The starting design was a 91-residue minibinder that laid its first helix along its target, the antitoxin protein of a toxin-antitoxin system from Dermacoccaceae. All structures and effects on binding described here were computed, and none was measured.

Target sequence: MTDQTGKPNDSEQDAATDAAQNVVDDVTSYEYSGDKDRIEHKLDEGLDQAGVELDSAEKKRVAQDIDALKDDEGAGTPDVERARPKE

Starting design: SELEGLTARERRIRRYREIARMLSKRKRENLLERAEHKYPDVARKNADKVARLRELVDELVDNPELKDEIRSILLEIGGEKFYRLMKNVLR

Structure prediction before any mutation:
């Protein structure tokens, strides 16, 4: 849900982004050998459960960055720049 | 409960933070399990330190000051690839 104008305020935006960051971190922590389609599915599932969403371009970038970690497991999880409450 | 005194927006923010807290705990447990699986020789040589590490990681979400102790233990364990993977618990 959003504020009285229907738009999330800065605190809600920050909390949604933090929740999305933790979804990405979680998927990264266990998605050891999945292909990019499986990674995107796990991201969608986690984001939906958390009640947040990412722009399509950012979600694709994040999935690609997670996929790349199987070649460099010490690189760390990708950063989420911006998420929003899912309606 | 405490939620009864909050607006709908405040309740959503608390929900997001609780979800983030739960996922942070799960990701850290997964990272430790993965590190132990991939680098079993390092984990076996340092079994007491890994057991301590597990205890601290379980508490880290509620006690962020533990990051320094966790980092110190990771440096004592060593193992370049083990360390590179495990440092992600500090994120």
């Amino acid at each position: 849900m959003t504020d009285q104008t229907g738009k999330p305020n800065d605190s809600e935006q920050d909390a949604a982004t933090d929740a999305a960051q933790n979804v990405v971190d979680d998927v990264t922590s266990y998605e050891y050998s999945g292909d990019k389609d499986r990674i995107e599915h796990k991201l969608d599932e986690g984001l939906d459960q958390a009640g947040v969403e990412l722009d399509s371009a950012e979600k694709k970038r994040v999935a690609q960055d997670i996929d790349a970690l199987k070649d460099d497991e010490g690189a760390g999880t990708p950063d989420v720049e911006r998420a929003r409450p899912k309606e | 409960s405490e939620l009864e005194g909050l607006t709908a927006r405040e309740r959503r923010i608390r929900r997001y933070r609780e979800i983030a807290r739960m996922l942070s705990k799960r990701k850290r447990e997964n990272l430790l399990e993965r590190a132990e699986h991939k680098y079993p020789d390092v984990a076996r040589k340092n079994a007491d330190k890994v057991a301590r590490l597990r205890e601290l990681v379980d508490e880290l979400v509620d006690n962020p000051e533990l990051k320094d102790e966790i980092r110190s233990i990771l440096l004592e364990i060593g193992g370049e690839k083990f360390y590179r993977l495990m440092k992600n618990v500090l994120r």

The binder's I13, Y16, I19, A20 and L23 formed a largely nonpolar stripe against the target's helices. Around it, the binder's R12, R26, K27 and K38 formed salt bridges with target E12, D26, D25 and E73, respectively. From the other end of the chain, R84 in helix 5 and the terminal R91 reached the target's D72 and D79. Each round made replacements in the binder and compared the result with the parent sequence, the best design up to that point.

The first round combined S24→T with N30→S and ranked far worse. Both sites lay in helix 1, where S24 had grazed the target's N22 and N30 had hydrogen-bonded to the target's S29. A shorter serine might have fallen short of that partner, but the variant could not be placed reliably on the target, and neither replacement could be singled out.

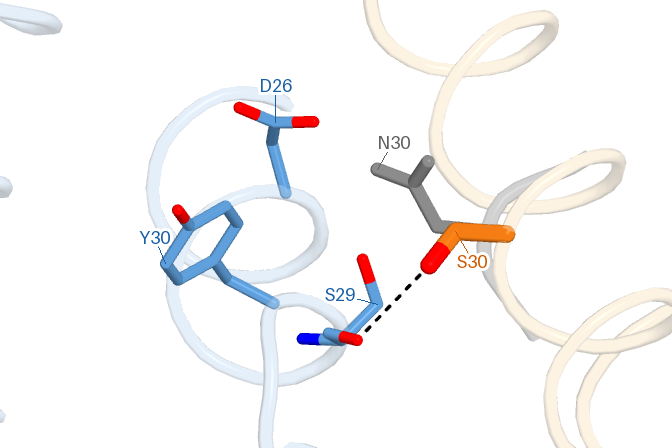
N30→S is shown near target D26, S29 and Y30, with the old side chain gray, the new one orange and target residues blue. Each close-up shows one of several predicted models, with close polar atoms joined by dashes; some don't hold up in repeat predictions, and the text doesn't count them.

Next came I19→L with R26→L, a pair predicted to diminish binding greatly. I19 had rested against the target's A50, and R26 had paired with the target's D26. Leucine could not supply that salt bridge, a plausible cause, although the variant's binding geometry was too uncertain to confirm it.

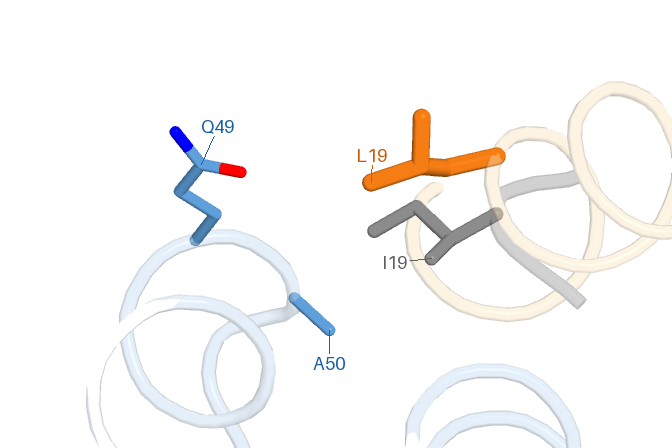
I19→L is shown beside target Q49 and A50.

A20→E, together with L85→M in helix 5, ranked worse. The small A20 had fitted against the target's N22, whereas L85 only skimmed the target's E73. No dependable arrangement of the complex emerged, but glutamate would have brought both bulk and negative charge to an already acidic surface.

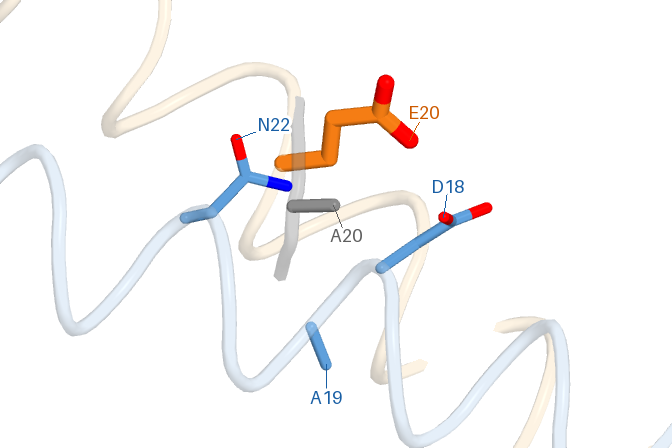
A20→E is shown with target D18, A19 and N22.

Round four made A20→D alone, and it ranked far worse, again without a trustworthy placement. Here the loss belonged to one replacement. Both acids tried at this position fitted the inference that a carboxylate was unwelcome so near the target's D18, and aspartate's poor helix propensity may have added to the cost.

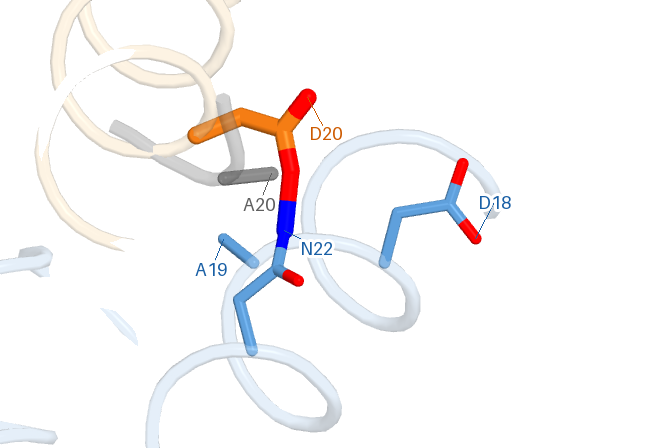
A20→D is shown among target D18, A19 and N22.

Combining N30→S with R91→K was predicted to diminish binding sharply. R91 had hydrogen-bonded to both backbone and side chain of the target's T77 while pairing with the target's D79. Lysine kept the charge but lacked the broad guanidinium group that suits such a network. The variant's position was unresolved, however, and N30→S could also have been responsible.

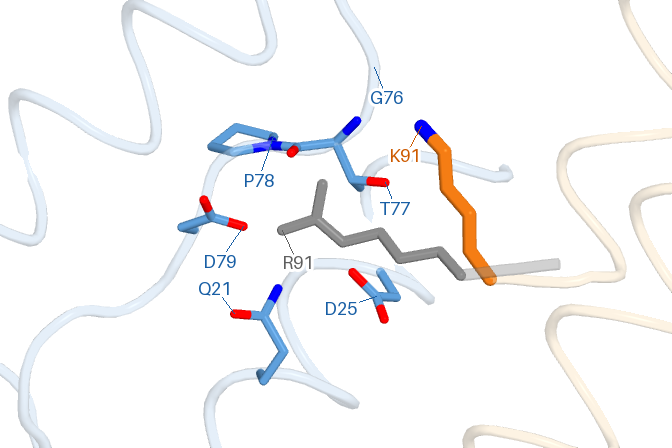
R91→K is shown with target Q21, D25 and G76 through D79.

In round six, R84→K ranked better. Arginine had formed a salt bridge with the target's D72 and leaned on the target's G74, and lysine kept only the latter contact. Elsewhere, Y16 lost a hydrogen bond to the backbone of target G51. These losses did not explain the gain, but K84 entered the parent sequence.

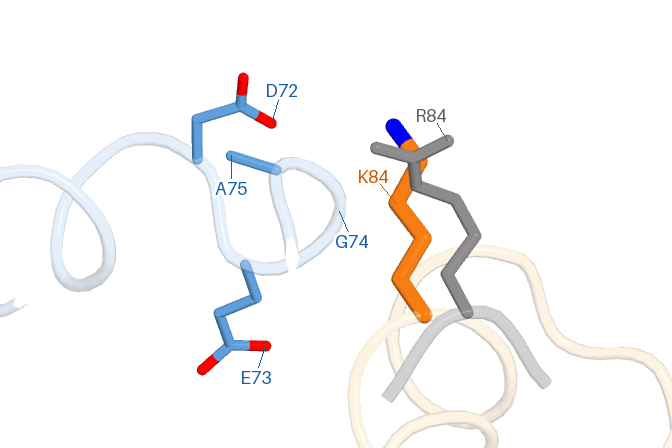
R84→K is shown beside target D72, E73, G74 and A75.

The pairing of S24→D and K38→P ranked far worse. K38, late in helix 1, had formed a salt bridge with the target's E73. Proline removed that charge and could have distorted the helix, while D24 added an acid near the target's N22. With no credible model of the bound variant, both remained suspects.

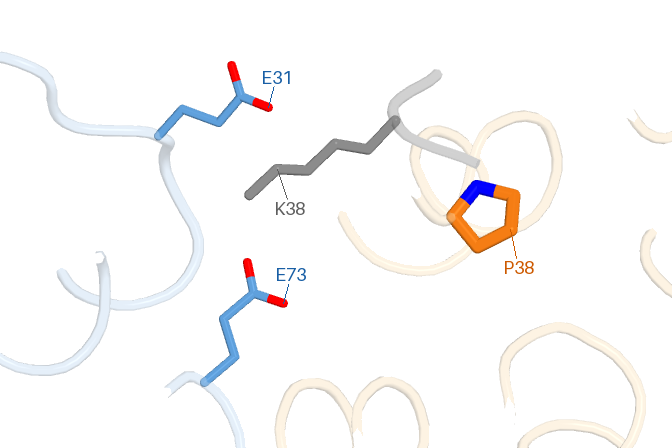
K38→P is shown near target E31 and E73, with the variant laid onto the earlier design's pose.

Round eight introduced K27→H and L31→R in helix 1, and together they were predicted to boost binding. Histidine gave up lysine's salt bridge with the target's D25, but stayed against target D25 and D26 and hydrogen-bonded to target N22. Leucine had simply touched the target's S29, whereas arginine also hydrogen-bonded to target T28 and the backbone of target D25. This polar patch appeared to reward well-placed hydrogen bonds, though the credit could not be divided. Both replacements were carried forward.

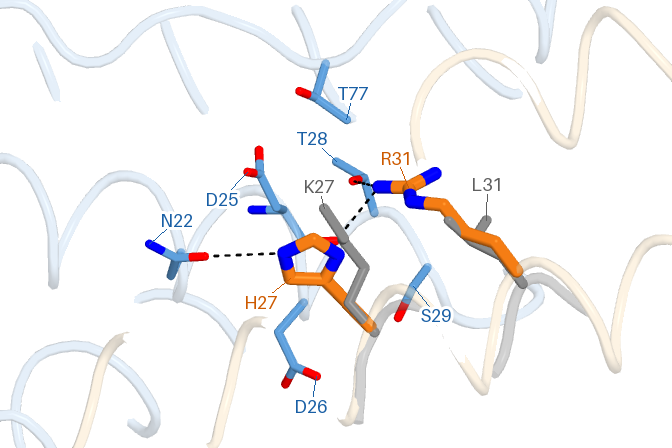
K27→H and L31→R are shown with target N22, D25, D26, T28, S29 and T77.

H27→R with N30→F then ranked far worse. Arginine restored the salt bridge to the target's D25 but lost the hydrogen bond to the target's N22. Phenylalanine still lay against target S29 and Y30, yet could not hydrogen-bond to them as asparagine had. The neighboring R31 and R34 lost hydrogen bonds too, suggesting that a regained charge pair could not make up for a disrupted polar network.

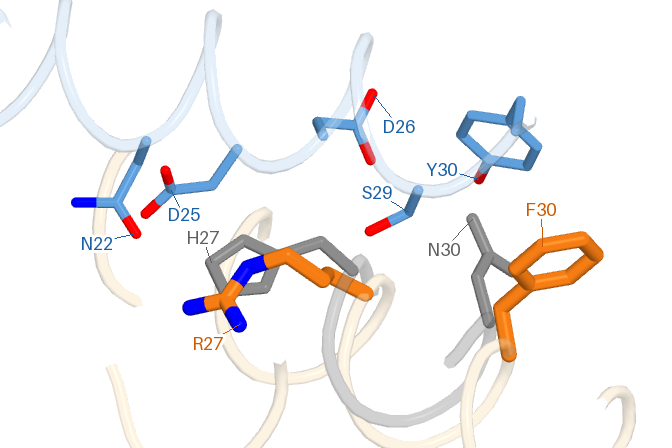
H27→R and N30→F are shown with target N22, D25, D26, S29 and Y30.

The tenth round, E10→N with R91→A, was predicted to diminish binding. Asparagine removed a like charge from the vicinity of the target's D3 but found no lasting partner. Alanine abandoned the salt bridges R91 now made with target D25 and D79, along with its hydrogen bonds to target T77. That loss probably outweighed any relief from repulsion.

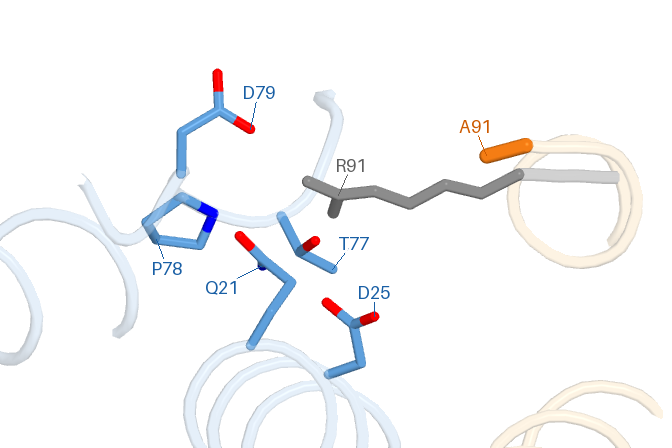
R91→A is shown with target Q21, D25, T77, P78 and D79.

Y16→I and S24→A together ranked better. Isoleucine retained tyrosine's contacts with target A15, V52 and P85, giving up the one with target A16, and the binder's R12 settled against target P85. Alanine, like serine before it, only brushed the target's N22. A compact aliphatic side chain may have suited the nonpolar patch, and alanine may have steadied helix 1, but neither was tested alone. Both joined the parent sequence.

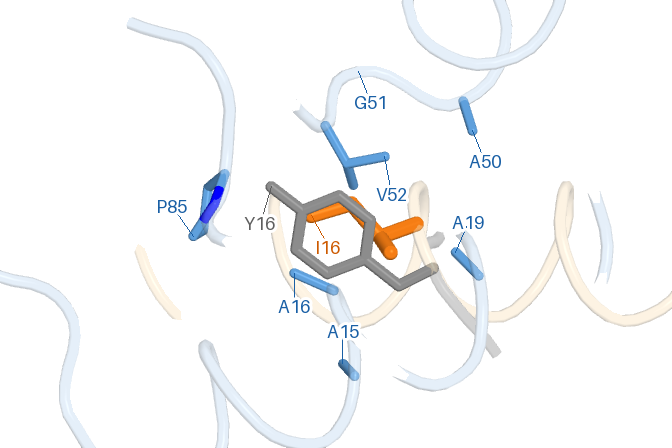
Y16→I is shown among target A15, A16, A19, A50, G51, V52 and P85.

On its own, K38→R ranked worse. Arginine preserved the salt bridge with the target's E73 and added another with the target's E31. In helix 5, meanwhile, K84 left the target's G74, and N88 lost its hydrogen bond to the backbone of target T77. The cause of the decline was unclear, but an extra charge pair had evidently not guaranteed a better design.

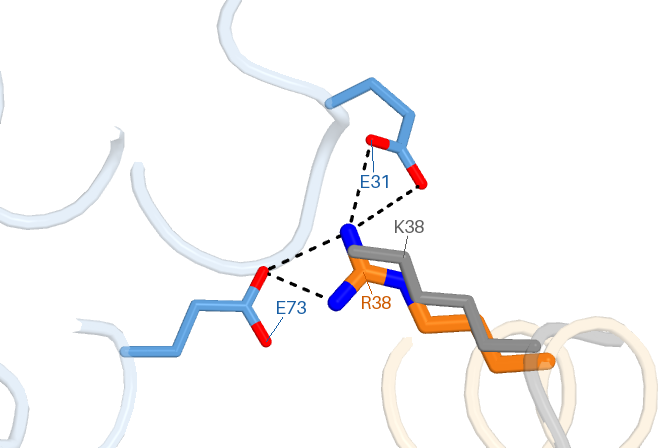
K38→R is shown with target E31 and E73.

Round thirteen joined K45→E in helix 2 to G79→S in a loop, and the ranking stayed about the same, so the parent sequence was kept. Neither position held a persistent contact with the target before or after. The same K84 and N88 contacts vanished here as well, which suggested that their loss alone mattered little.

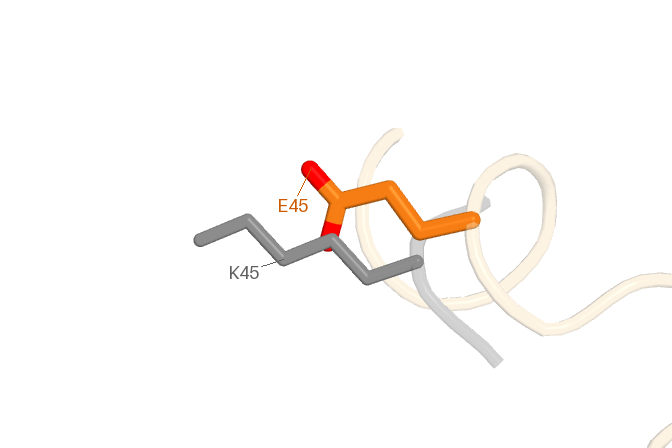
K45→E is shown with no target residue close enough to be drawn.

R26→L with N88→Q was predicted to diminish binding severely. Leucine forfeited arginine's salt bridge to target D26 and its hydrogen bond to target Y30, and the binder's R31 lost part of its hold. Glutamine kept the hydrogen bond to the backbone of target T77 and came to rest against target G76. Position 26 was thus the likelier cause, consistent with round two, although R26→L was never made alone.

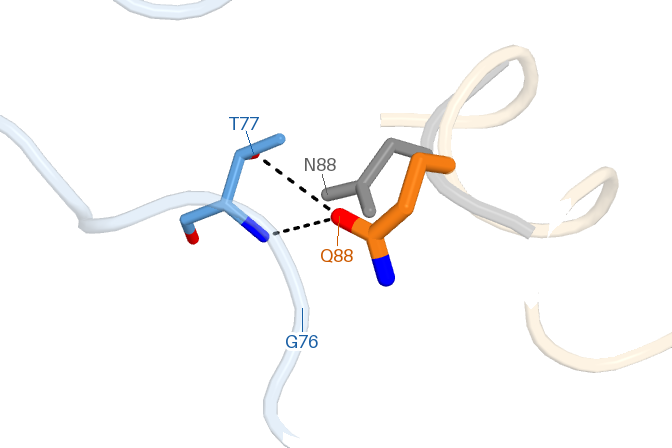
N88→Q is shown beside target G76 and T77.

The single replacement R17→L, in helix 1, ranked worse. Both side chains lay against the target's A15, while the K84 and N88 contacts slipped again and R91 shifted slightly. These changes offered no clear explanation, though arginine's positive charge may have helped near so acidic a target even without a salt bridge.

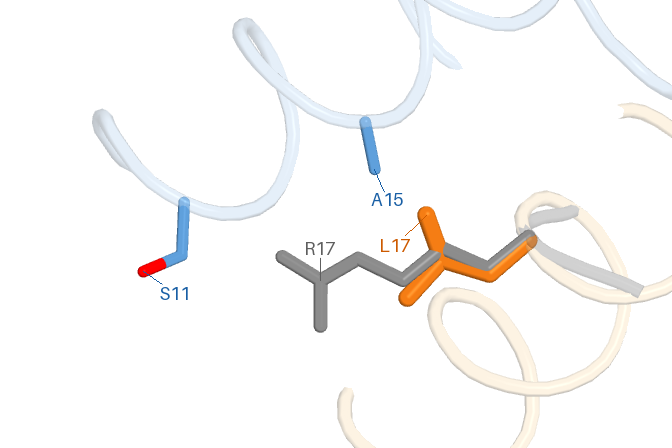
R17→L is shown near target S11 and A15.

In round sixteen, I19→L with R91→Q ranked far worse. Leucine stayed on the target's A50 but no longer reached the target's Q49. The neutral glutamine lost arginine's salt bridges and hydrogen bonds and made only glancing contact with target D25, G76 and T77, while H27 and R31 also lost hydrogen bonds. The missing arginine seemed the larger change, but I19→L had now appeared in two poorly ranked variants and could not be cleared.

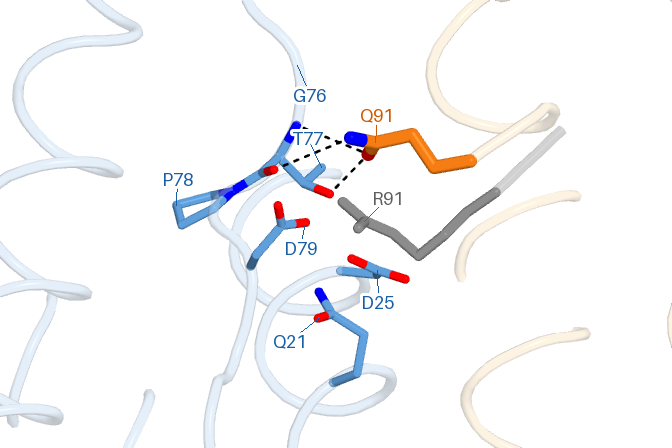
R91→Q is shown with target Q21, D25 and G76 through D79.

The best design overall was therefore the one from round eleven, carrying Y16→I, S24→A, K27→H, L31→R and R84→K. It ranked far better than the starting design, and its interface was predicted with confidence.

Final design: SELEGLTARERRIRRIREIARMLAKRHRENRLERAEHKYPDVARKNADKVARLRELVDELVDNPELKDEIRSILLEIGGEKFYKLMKNVLR

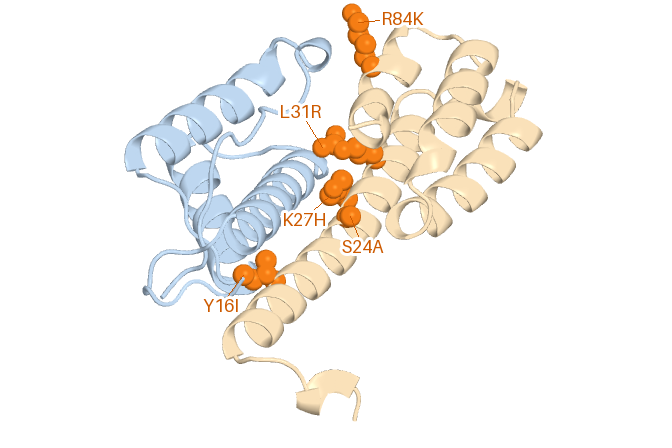
The whole final complex is shown with the target pale blue, the binder pale orange and the side chains that differ from the start as orange spheres.

Against this target, the predictions favored a helix with a compact nonpolar stripe: the binder's I13, I16, I19 and L23, with a small alanine at position 20. Beside it they favored side chains able to hydrogen-bond, with H27, N30 and R31 meeting the target's polar stretch from N22 to Y30. Positive residues answered the target's acids, notably R26 at target D26, K38 at target E73 and R91 between target D25 and D79, where it also gripped target T77. Lysine ranked above arginine at positions 38 and 84, and arginine above leucine at 17. The clearest thing to avoid was an acid at position 20. On the weaker evidence of paired replacements, the predictions also disfavored giving up R26, N30 or R91, and putting proline at position 38.